Client: The target is a ribosomal protein eL8/eL30/eS12/Gadd45 domain-containing protein from Bacillota.

Target sequence: MSLDDIRQAKKKTVGTNQTLKALRQPSGRVVCVYVAKDAEPRVTEPVVQLASKLGVPIEWVDTMRQLGKACGIEVGAASACILAE

Starting antibody Fv: VH: DVQLQESGPSLVKPSQTLSLTCSVTGDSVSNYAWSWIRKFPGNRLEYMGYVRFDGGAVYNPSLKSRISITRDTSKNQYYLDLNSVTTEDTATYYCANSGFDYWGQGTLVTVSA VL: DIVLTQSPATLSVTPGNSVSLSCRASQSVIRLLHWYQQKSHESPRLLIKFAKSRHSGIPSRFSGSGSGTDFTLSINSVETEDFGMYFCQQGFKLPRTFGGGTKLEIK

A model of the two together, with the target as the first chain:
Amino acid sequence: MSLDDIRQAKKKTVGTNQTLKALRQPSGRVVCVYVAKDAEPRVTEPVVQLASKLGVPIEWVDTMRQLGKACGIEVGAASACILAE
Amino acid sequence: DVQLQESGPSLVKPSQTLSLTCSVTGDSVSNYAWSWIRKFPGNRLEYMGYVRFDGGAVYNPSLKSRISITRDTSKNQYYLDLNSVTTEDTATYYCANSGFDYWGQGTLVTVSA
Amino acid sequence: DIVLTQSPATLSVTPGNSVSLSCRASQSVIRLLHWYQQKSHESPRLLIKFAKSRHSGIPSRFSGSGSGTDFTLSINSVETEDFGMYFCQQGFKLPRTFGGGTKLEIK
């Protein structure tokens, strides 16, 4: 998965709280998680740990600014995800 | 608390298929991804692959098409099939959740003529 | 594959002394480096996750440090139950890989 994939995704979450909520859904609709390398580790480690437990792929993005821009927002994002259909 | 337990044969002949079962208690196999790891003589650990909550599997490329990891949600079990084994597949096989904070006790499988 | 090189292969220590175990990655794994203990005839036990975070129930004498390619597991005041094998594992790229291990033994 790439930044172009989340840019073009019709169903996605932006931000760590929404991404954690999506990962906790019993249906397991999350296709891929994106995590910014420069984000506060305490904020992103729960996302990485849960994605790992679920077997959801993690794409690492250099900066929060790049991830936020790819998601179509004017601020940085620590994490985001693509949802199936 | 989650508990995992491996079961299956301890001796398999070369060219046969090694088949193992992991029984999971304390949680549903539908809730997480579940992994197989093996430890060779000499303490080398190898991650083999996992099966996802939806039944899809991801494998270590070194095992290519020899490996299959599947699950049965009604029995709360998941399985390892490793085809065309050789003596180099002799190892202790572990099941574990994909976060690796819960492990089975391990089962030694010897591949020998 | 990302290769993890652990050193030393064997470390002899008198209980009460402190030790450091090294893990070096062939390429950056950022902070996705985890440490496990395995005693004889037991399953691996997760000690440290994300380079520095102790797993639930792990004594405070265990600590981790490092990022990128160079990582250290430190055991302050080694106790007799600490003897055994220690493995590092990276979760940054597939396939996940383990280091070759360090055997901690009584001097």

Consultant: All structures and binding effects here are computational predictions, not experimental measurements.

Client: What does R to N at position L:31 do?

Consultant: It is predicted to strengthen binding. Numbering runs sequentially along each chain, with H: for heavy, L: for light and no prefix for the target. In CDR-L1, arginine rests against P41, whereas the shorter asparagine hydrogen-bonds to E45 on the same helix. That polar contact plausibly outweighs the loss of H:F53's contact with G28. This variant becomes the baseline.

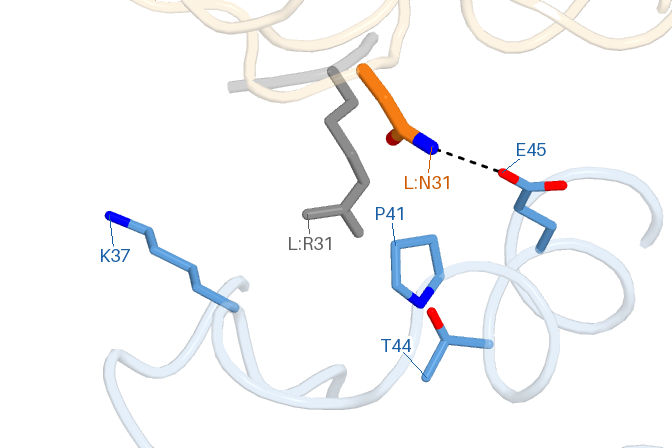
R to N at position L:31 near target P41 and E45, with the old side chain gray, the new one orange and the target blue. The close-ups each come from a single predicted structure, whose polar contacts are dashed; only those that persist from model to model count as bonds in the text.

Client: And F to G at position L:92?

Consultant: That is predicted to bind far worse. This CDR-L3 phenylalanine lies against W60, on a target strand. Glycine removes the ring and makes the backbone more flexible. The variant has no reliable modelled pose, so the importance of that aromatic contact is an inference. L:F92 stays.

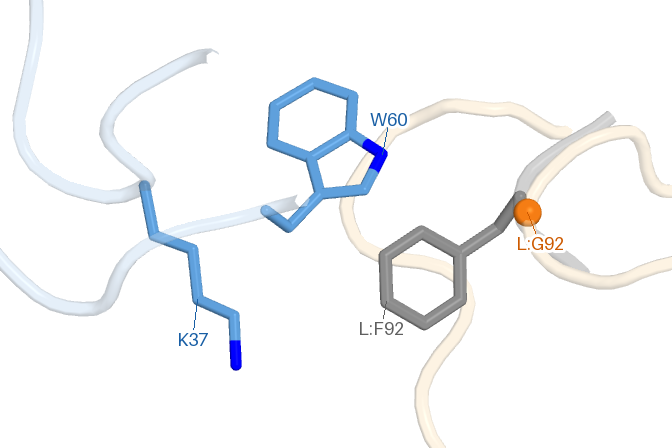
F to G at position L:92, with target K37 and W60.

Client: What about Y to Q at position H:32 with F to Y at position H:53?

Consultant: The pair is computed to be favorable and is carried forward. In CDR-H1, glutamine touches K53 as tyrosine does. In CDR-H2, H:Y53 keeps phenylalanine's contact with L54, adds a backbone-to-backbone hydrogen bond there, reaches V56 and hydrogen-bonds to the G28 backbone. A ring with a polar tip seems suited to this mix of nonpolar side chains and accessible backbone, but neither mutation can take sole credit.

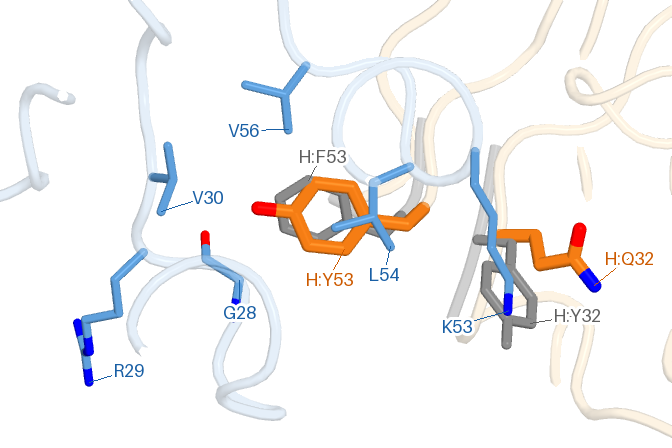
Y to Q at position H:32 and F to Y at position H:53, with target G28, K53, L54 and V56.

Client: How does A to Y at position H:33 fare?

Consultant: It is predicted to weaken binding greatly. This CDR-H1 alanine sits against L54, and its backbone hydrogen-bonds to that of K53. Tyrosine touches G28, L54 and V56 and bonds to the V30 backbone, but in a different pose that lacks the K53 bond. The ring probably cannot fit where the backbones approach so closely, so alanine remains.

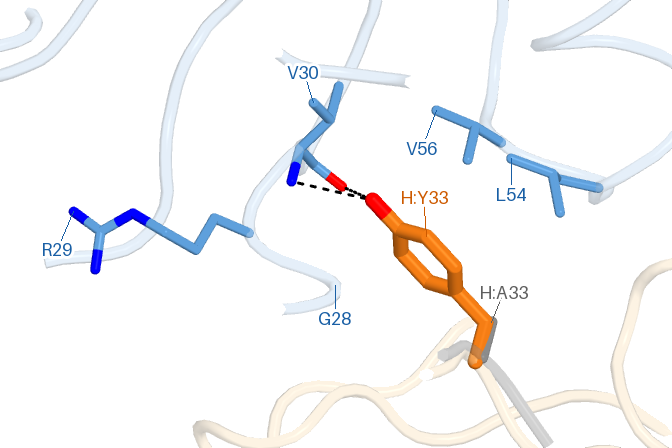
A to Y at position H:33, with the old binder laid onto the new pose near target G28, V30, L54 and V56.

Client: Suppose it is Y to H at position H:53?

Consultant: Predicted binding is about the same. Histidine gives up the hydrogen bond to G28 and the contact with V56, but lies against G28 and L54 and preserves the backbone bond to L54. Tyrosine's extra contacts therefore look dispensable with this smaller polar ring. The baseline keeps tyrosine.

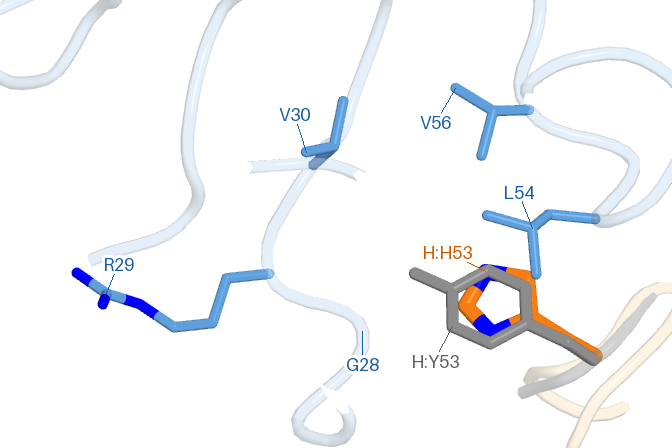
Y to H at position H:53, with target G28, L54 and V56.

Client: What happens with N to P at position H:31 and N to H at position L:31?

Consultant: Together they are computed to be roughly neutral. In CDR-H1, asparagine only grazes K53 and L54, and proline grazes L54. L:H31 trades the E45 hydrogen bond for contact with P41, while H:Y53 gains a bond to the V30 backbone. Gains and losses may cancel, and neither mutation is retained.

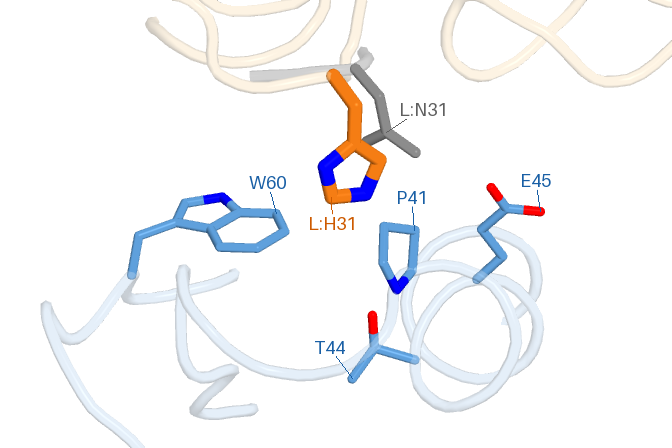
N to H at position L:31, with target P41 and E45.

Client: And Y to F at position H:53 with S to A at position L:53?

Consultant: This variant is predicted to bind worse, so the baseline stands. Phenylalanine keeps the L54 contacts and touches G28, but loses the G28 hydrogen bond and the contact with V56. In CDR-L2, serine brushes E45, while alanine makes no lasting contact. Histidine at H:53 loses the same contacts without a predicted penalty, so the cause may be the less polar ring, the missing serine or both.

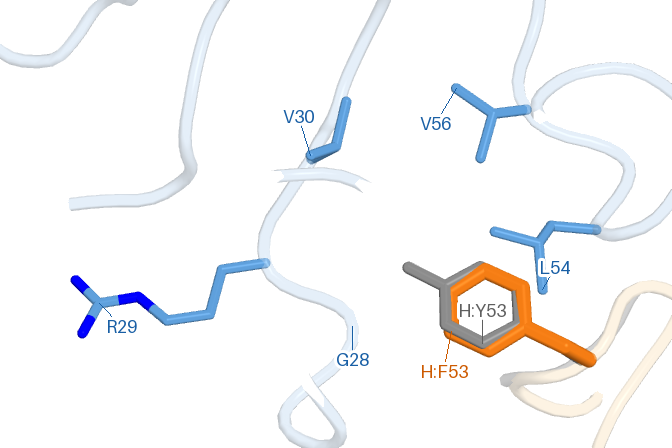
Y to F at position H:53, with target G28, L54 and V56.

Client: What does Y to Q at position H:50 do?

Consultant: It is predicted to bind better and becomes the baseline. This CDR-H2 tyrosine presses against G55 and hydrogen-bonds to its backbone, whereas glutamine hardly reaches it. Meanwhile, H:Y53 gains a bond to the V30 backbone. Removing bulk may let the loop settle differently, though the contacts do not fully explain the gain.

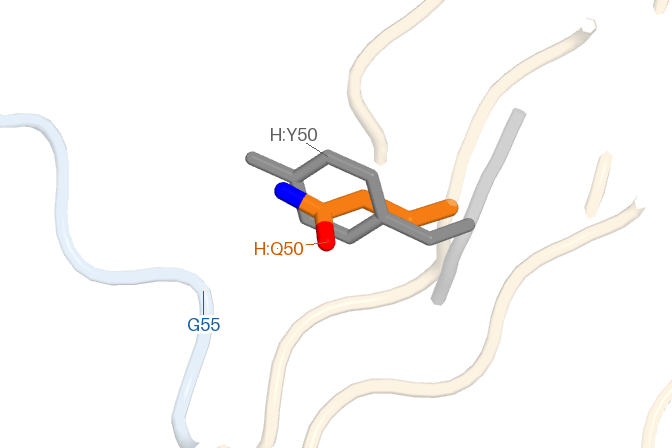
Y to Q at position H:50, with target G55.

Client: How about going back, with N to R at position L:31?

Consultant: The reversal is computed to be unfavorable. Arginine touches P41 and replaces the E45 hydrogen bond with a salt bridge, but neighboring L:I30 loses contact with K37. A long, flexible side chain may cost more to order and desolvate than the charge pairing returns. Asparagine stays, now favored over arginine in both comparisons.

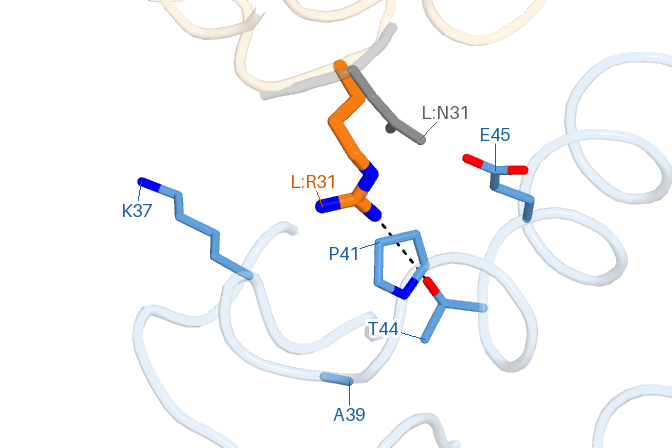
N to R at position L:31, with target K37, P41 and E45.

Client: What about F to Y at position L:50 with S to K at position L:53?

Consultant: They are predicted to weaken binding sharply and are dropped. In CDR-L2, phenylalanine covers E45, V48 and Q49 along the helix, but tyrosine here touches only Q49. Lysine turns serine's glancing contact with E45 into a salt bridge. H:S98 gains contacts with S52 and K53, yet L:L32 loses V48 and H:Y53 loses its V30 bond. Uncovering the nonpolar V48 may be the main cost, though this pair cannot show which mutation is responsible.

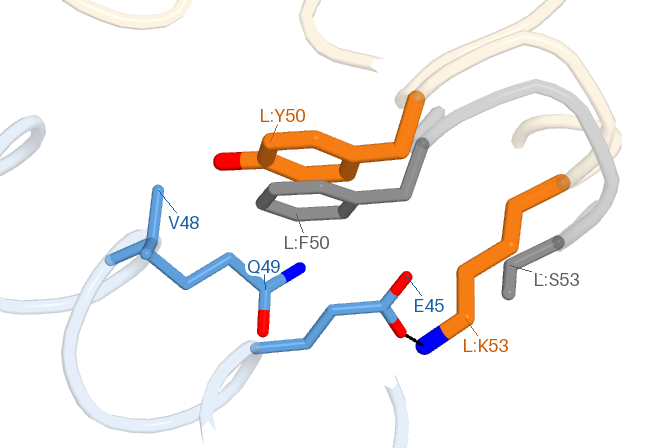
F to Y at position L:50 and S to K at position L:53, with target E45, V48 and Q49.

Client: And Y to F at position H:53 with F to S at position L:50?

Consultant: The computed effect is strongly unfavorable, and both are discarded. H:F53 retains the L54 and V56 contacts but loses the V30 bond. L:S50 no longer holds the E45, V48 and Q49 patch. H:S98 again picks up S52 and K53, while H:A33 loses its contact with L54, L:I30 with K37 and L:N31 with E45. Serine is probably too small to cover the helix, although its effect is not isolated.

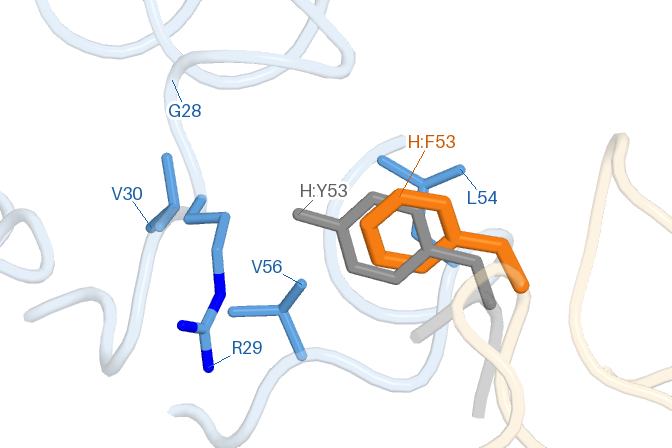
Y to F at position H:53, with target V30, L54 and V56.

Client: What does I to L at position L:30 change?

Consultant: Predicted binding is essentially unchanged. In CDR-L1, isoleucine touches K37 and W60, and leucine only W60. Either aliphatic shape seems adequate against the tryptophan, and the K37 contact looks secondary. Isoleucine remains.

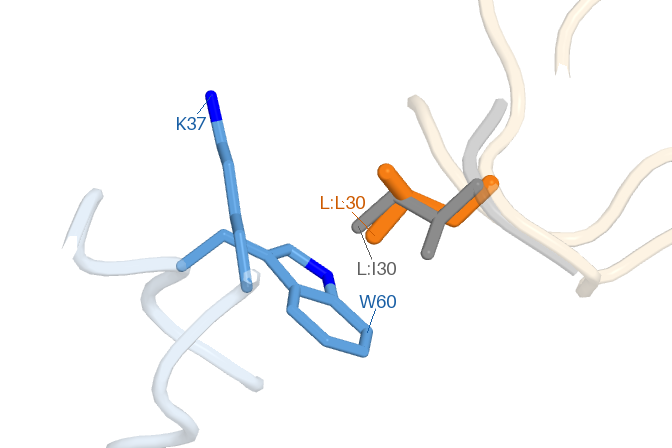
I to L at position L:30, with target K37 and W60.

Client: What about G to I at position H:56 with G to T at position H:99?

Consultant: This pair is predicted to strengthen binding and joins the baseline. H:56, in CDR-H2, has no persistent target contact before or after. In CDR-H3, glycine only skims S52 and K53, while threonine sits against both, plausibly filling space beside the helix. H:Y53 loses its V30 bond and V56 contact. Threonine offers the more visible explanation, but isoleucine could contribute by shaping its loop.

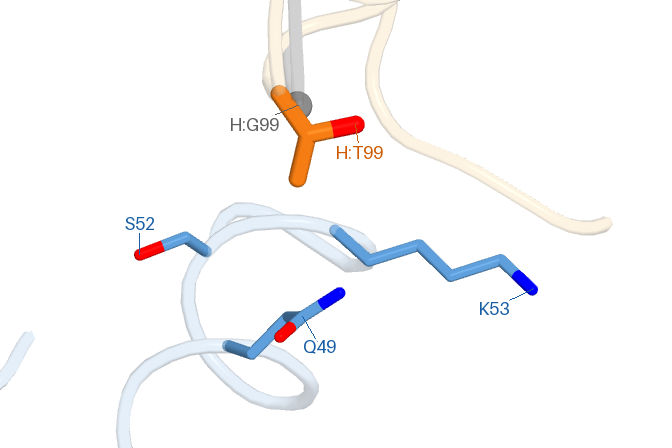
G to T at position H:99, with target S52 and K53.

Client: How do K to R at position L:49 and F to R at position L:50 fare?

Consultant: The variant is predicted to bind worse and is not kept. Framework position L:49 makes no stable target contact either way. L:R50 forms a salt bridge with E45 and touches Q49, but gives up V48. L:L32 also loses V48, L:N31 its E45 bond and L:I30 its K37 contact. H:Q50 gains a hydrogen bond to the G55 backbone, and H:R52 to those of V30 and V31. These polar gains apparently cannot replace the nonpolar cover over V48.

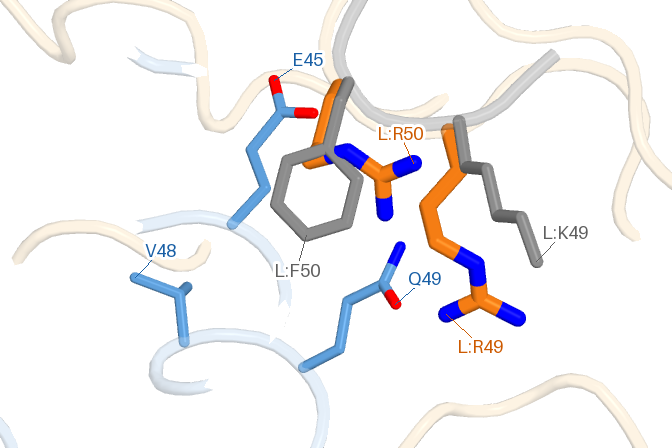
K to R at position L:49 and F to R at position L:50, with target E45, V48 and Q49.

Client: And F to Y at position L:50 alone?

Consultant: It is computed to be about neutral, so phenylalanine stays. Tyrosine preserves the contacts with E45, V48 and Q49 and adds a hydrogen bond to Q49, without evident benefit. This suggests that the earlier predicted loss comes from L:K53 or the combination, although the baseline has since changed.

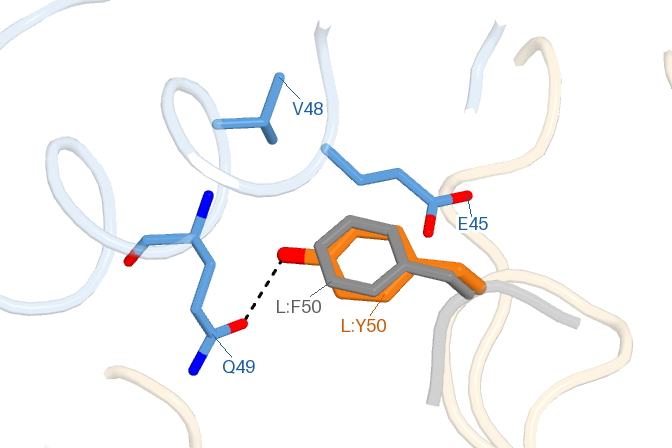
F to Y at position L:50, with target E45, V48 and Q49.

Client: Which design is best overall?

Consultant: The one carrying H:Q32, H:Q50, H:Y53, H:I56, H:T99 and L:N31. It is predicted to bind far better than the start, with a confidently modelled interface.

Final sequence: VH: DVQLQESGPSLVKPSQTLSLTCSVTGDSVSNQAWSWIRKFPGNRLEYMGQVRYDGIAVYNPSLKSRISITRDTSKNQYYLDLNSVTTEDTATYYCANSTFDYWGQGTLVTVSA VL: DIVLTQSPATLSVTPGNSVSLSCRASQSVINLLHWYQQKSHESPRLLIKFAKSRHSGIPSRFSGSGSGTDFTLSINSVETEDFGMYFCQQGFKLPRTFGGGTKLEIK

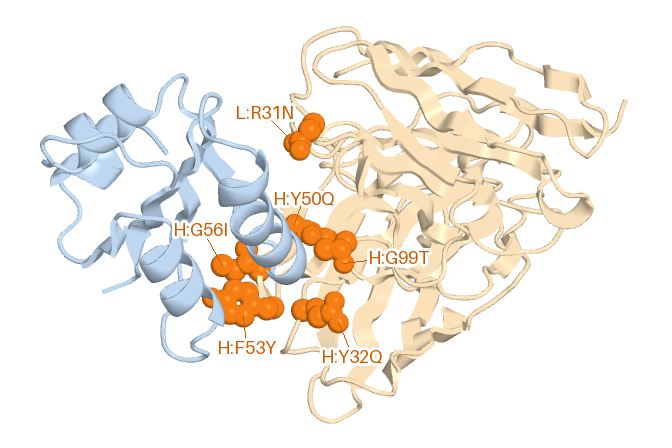
The final complex, with the target pale blue, the binder pale orange and side chains that differ from the start as orange spheres.

Client: What does this target want from a binder?

Consultant: The predictions favor nonpolar cover over W60 and V48: an aromatic at L:92, isoleucine or leucine at L:30, leucine at L:32, and phenylalanine or tyrosine at L:50. Beside E45, they prefer asparagine to arginine at L:31.

Around S52 to G55, they favor close backbone pairing, with a small H:A33 bonding to K53 and tyrosine or histidine at H:53 bonding to L54. Glutamine is preferred to tyrosine at H:50. H:Q32 and H:T99 fit against K53, though each is supported only as part of a pair.

They argue against bulk at H:33, removing the rings at L:92 or L:50, and adding positive charge to reach E45. Every variant that introduces that salt bridge loses contacts elsewhere and is predicted to bind worse.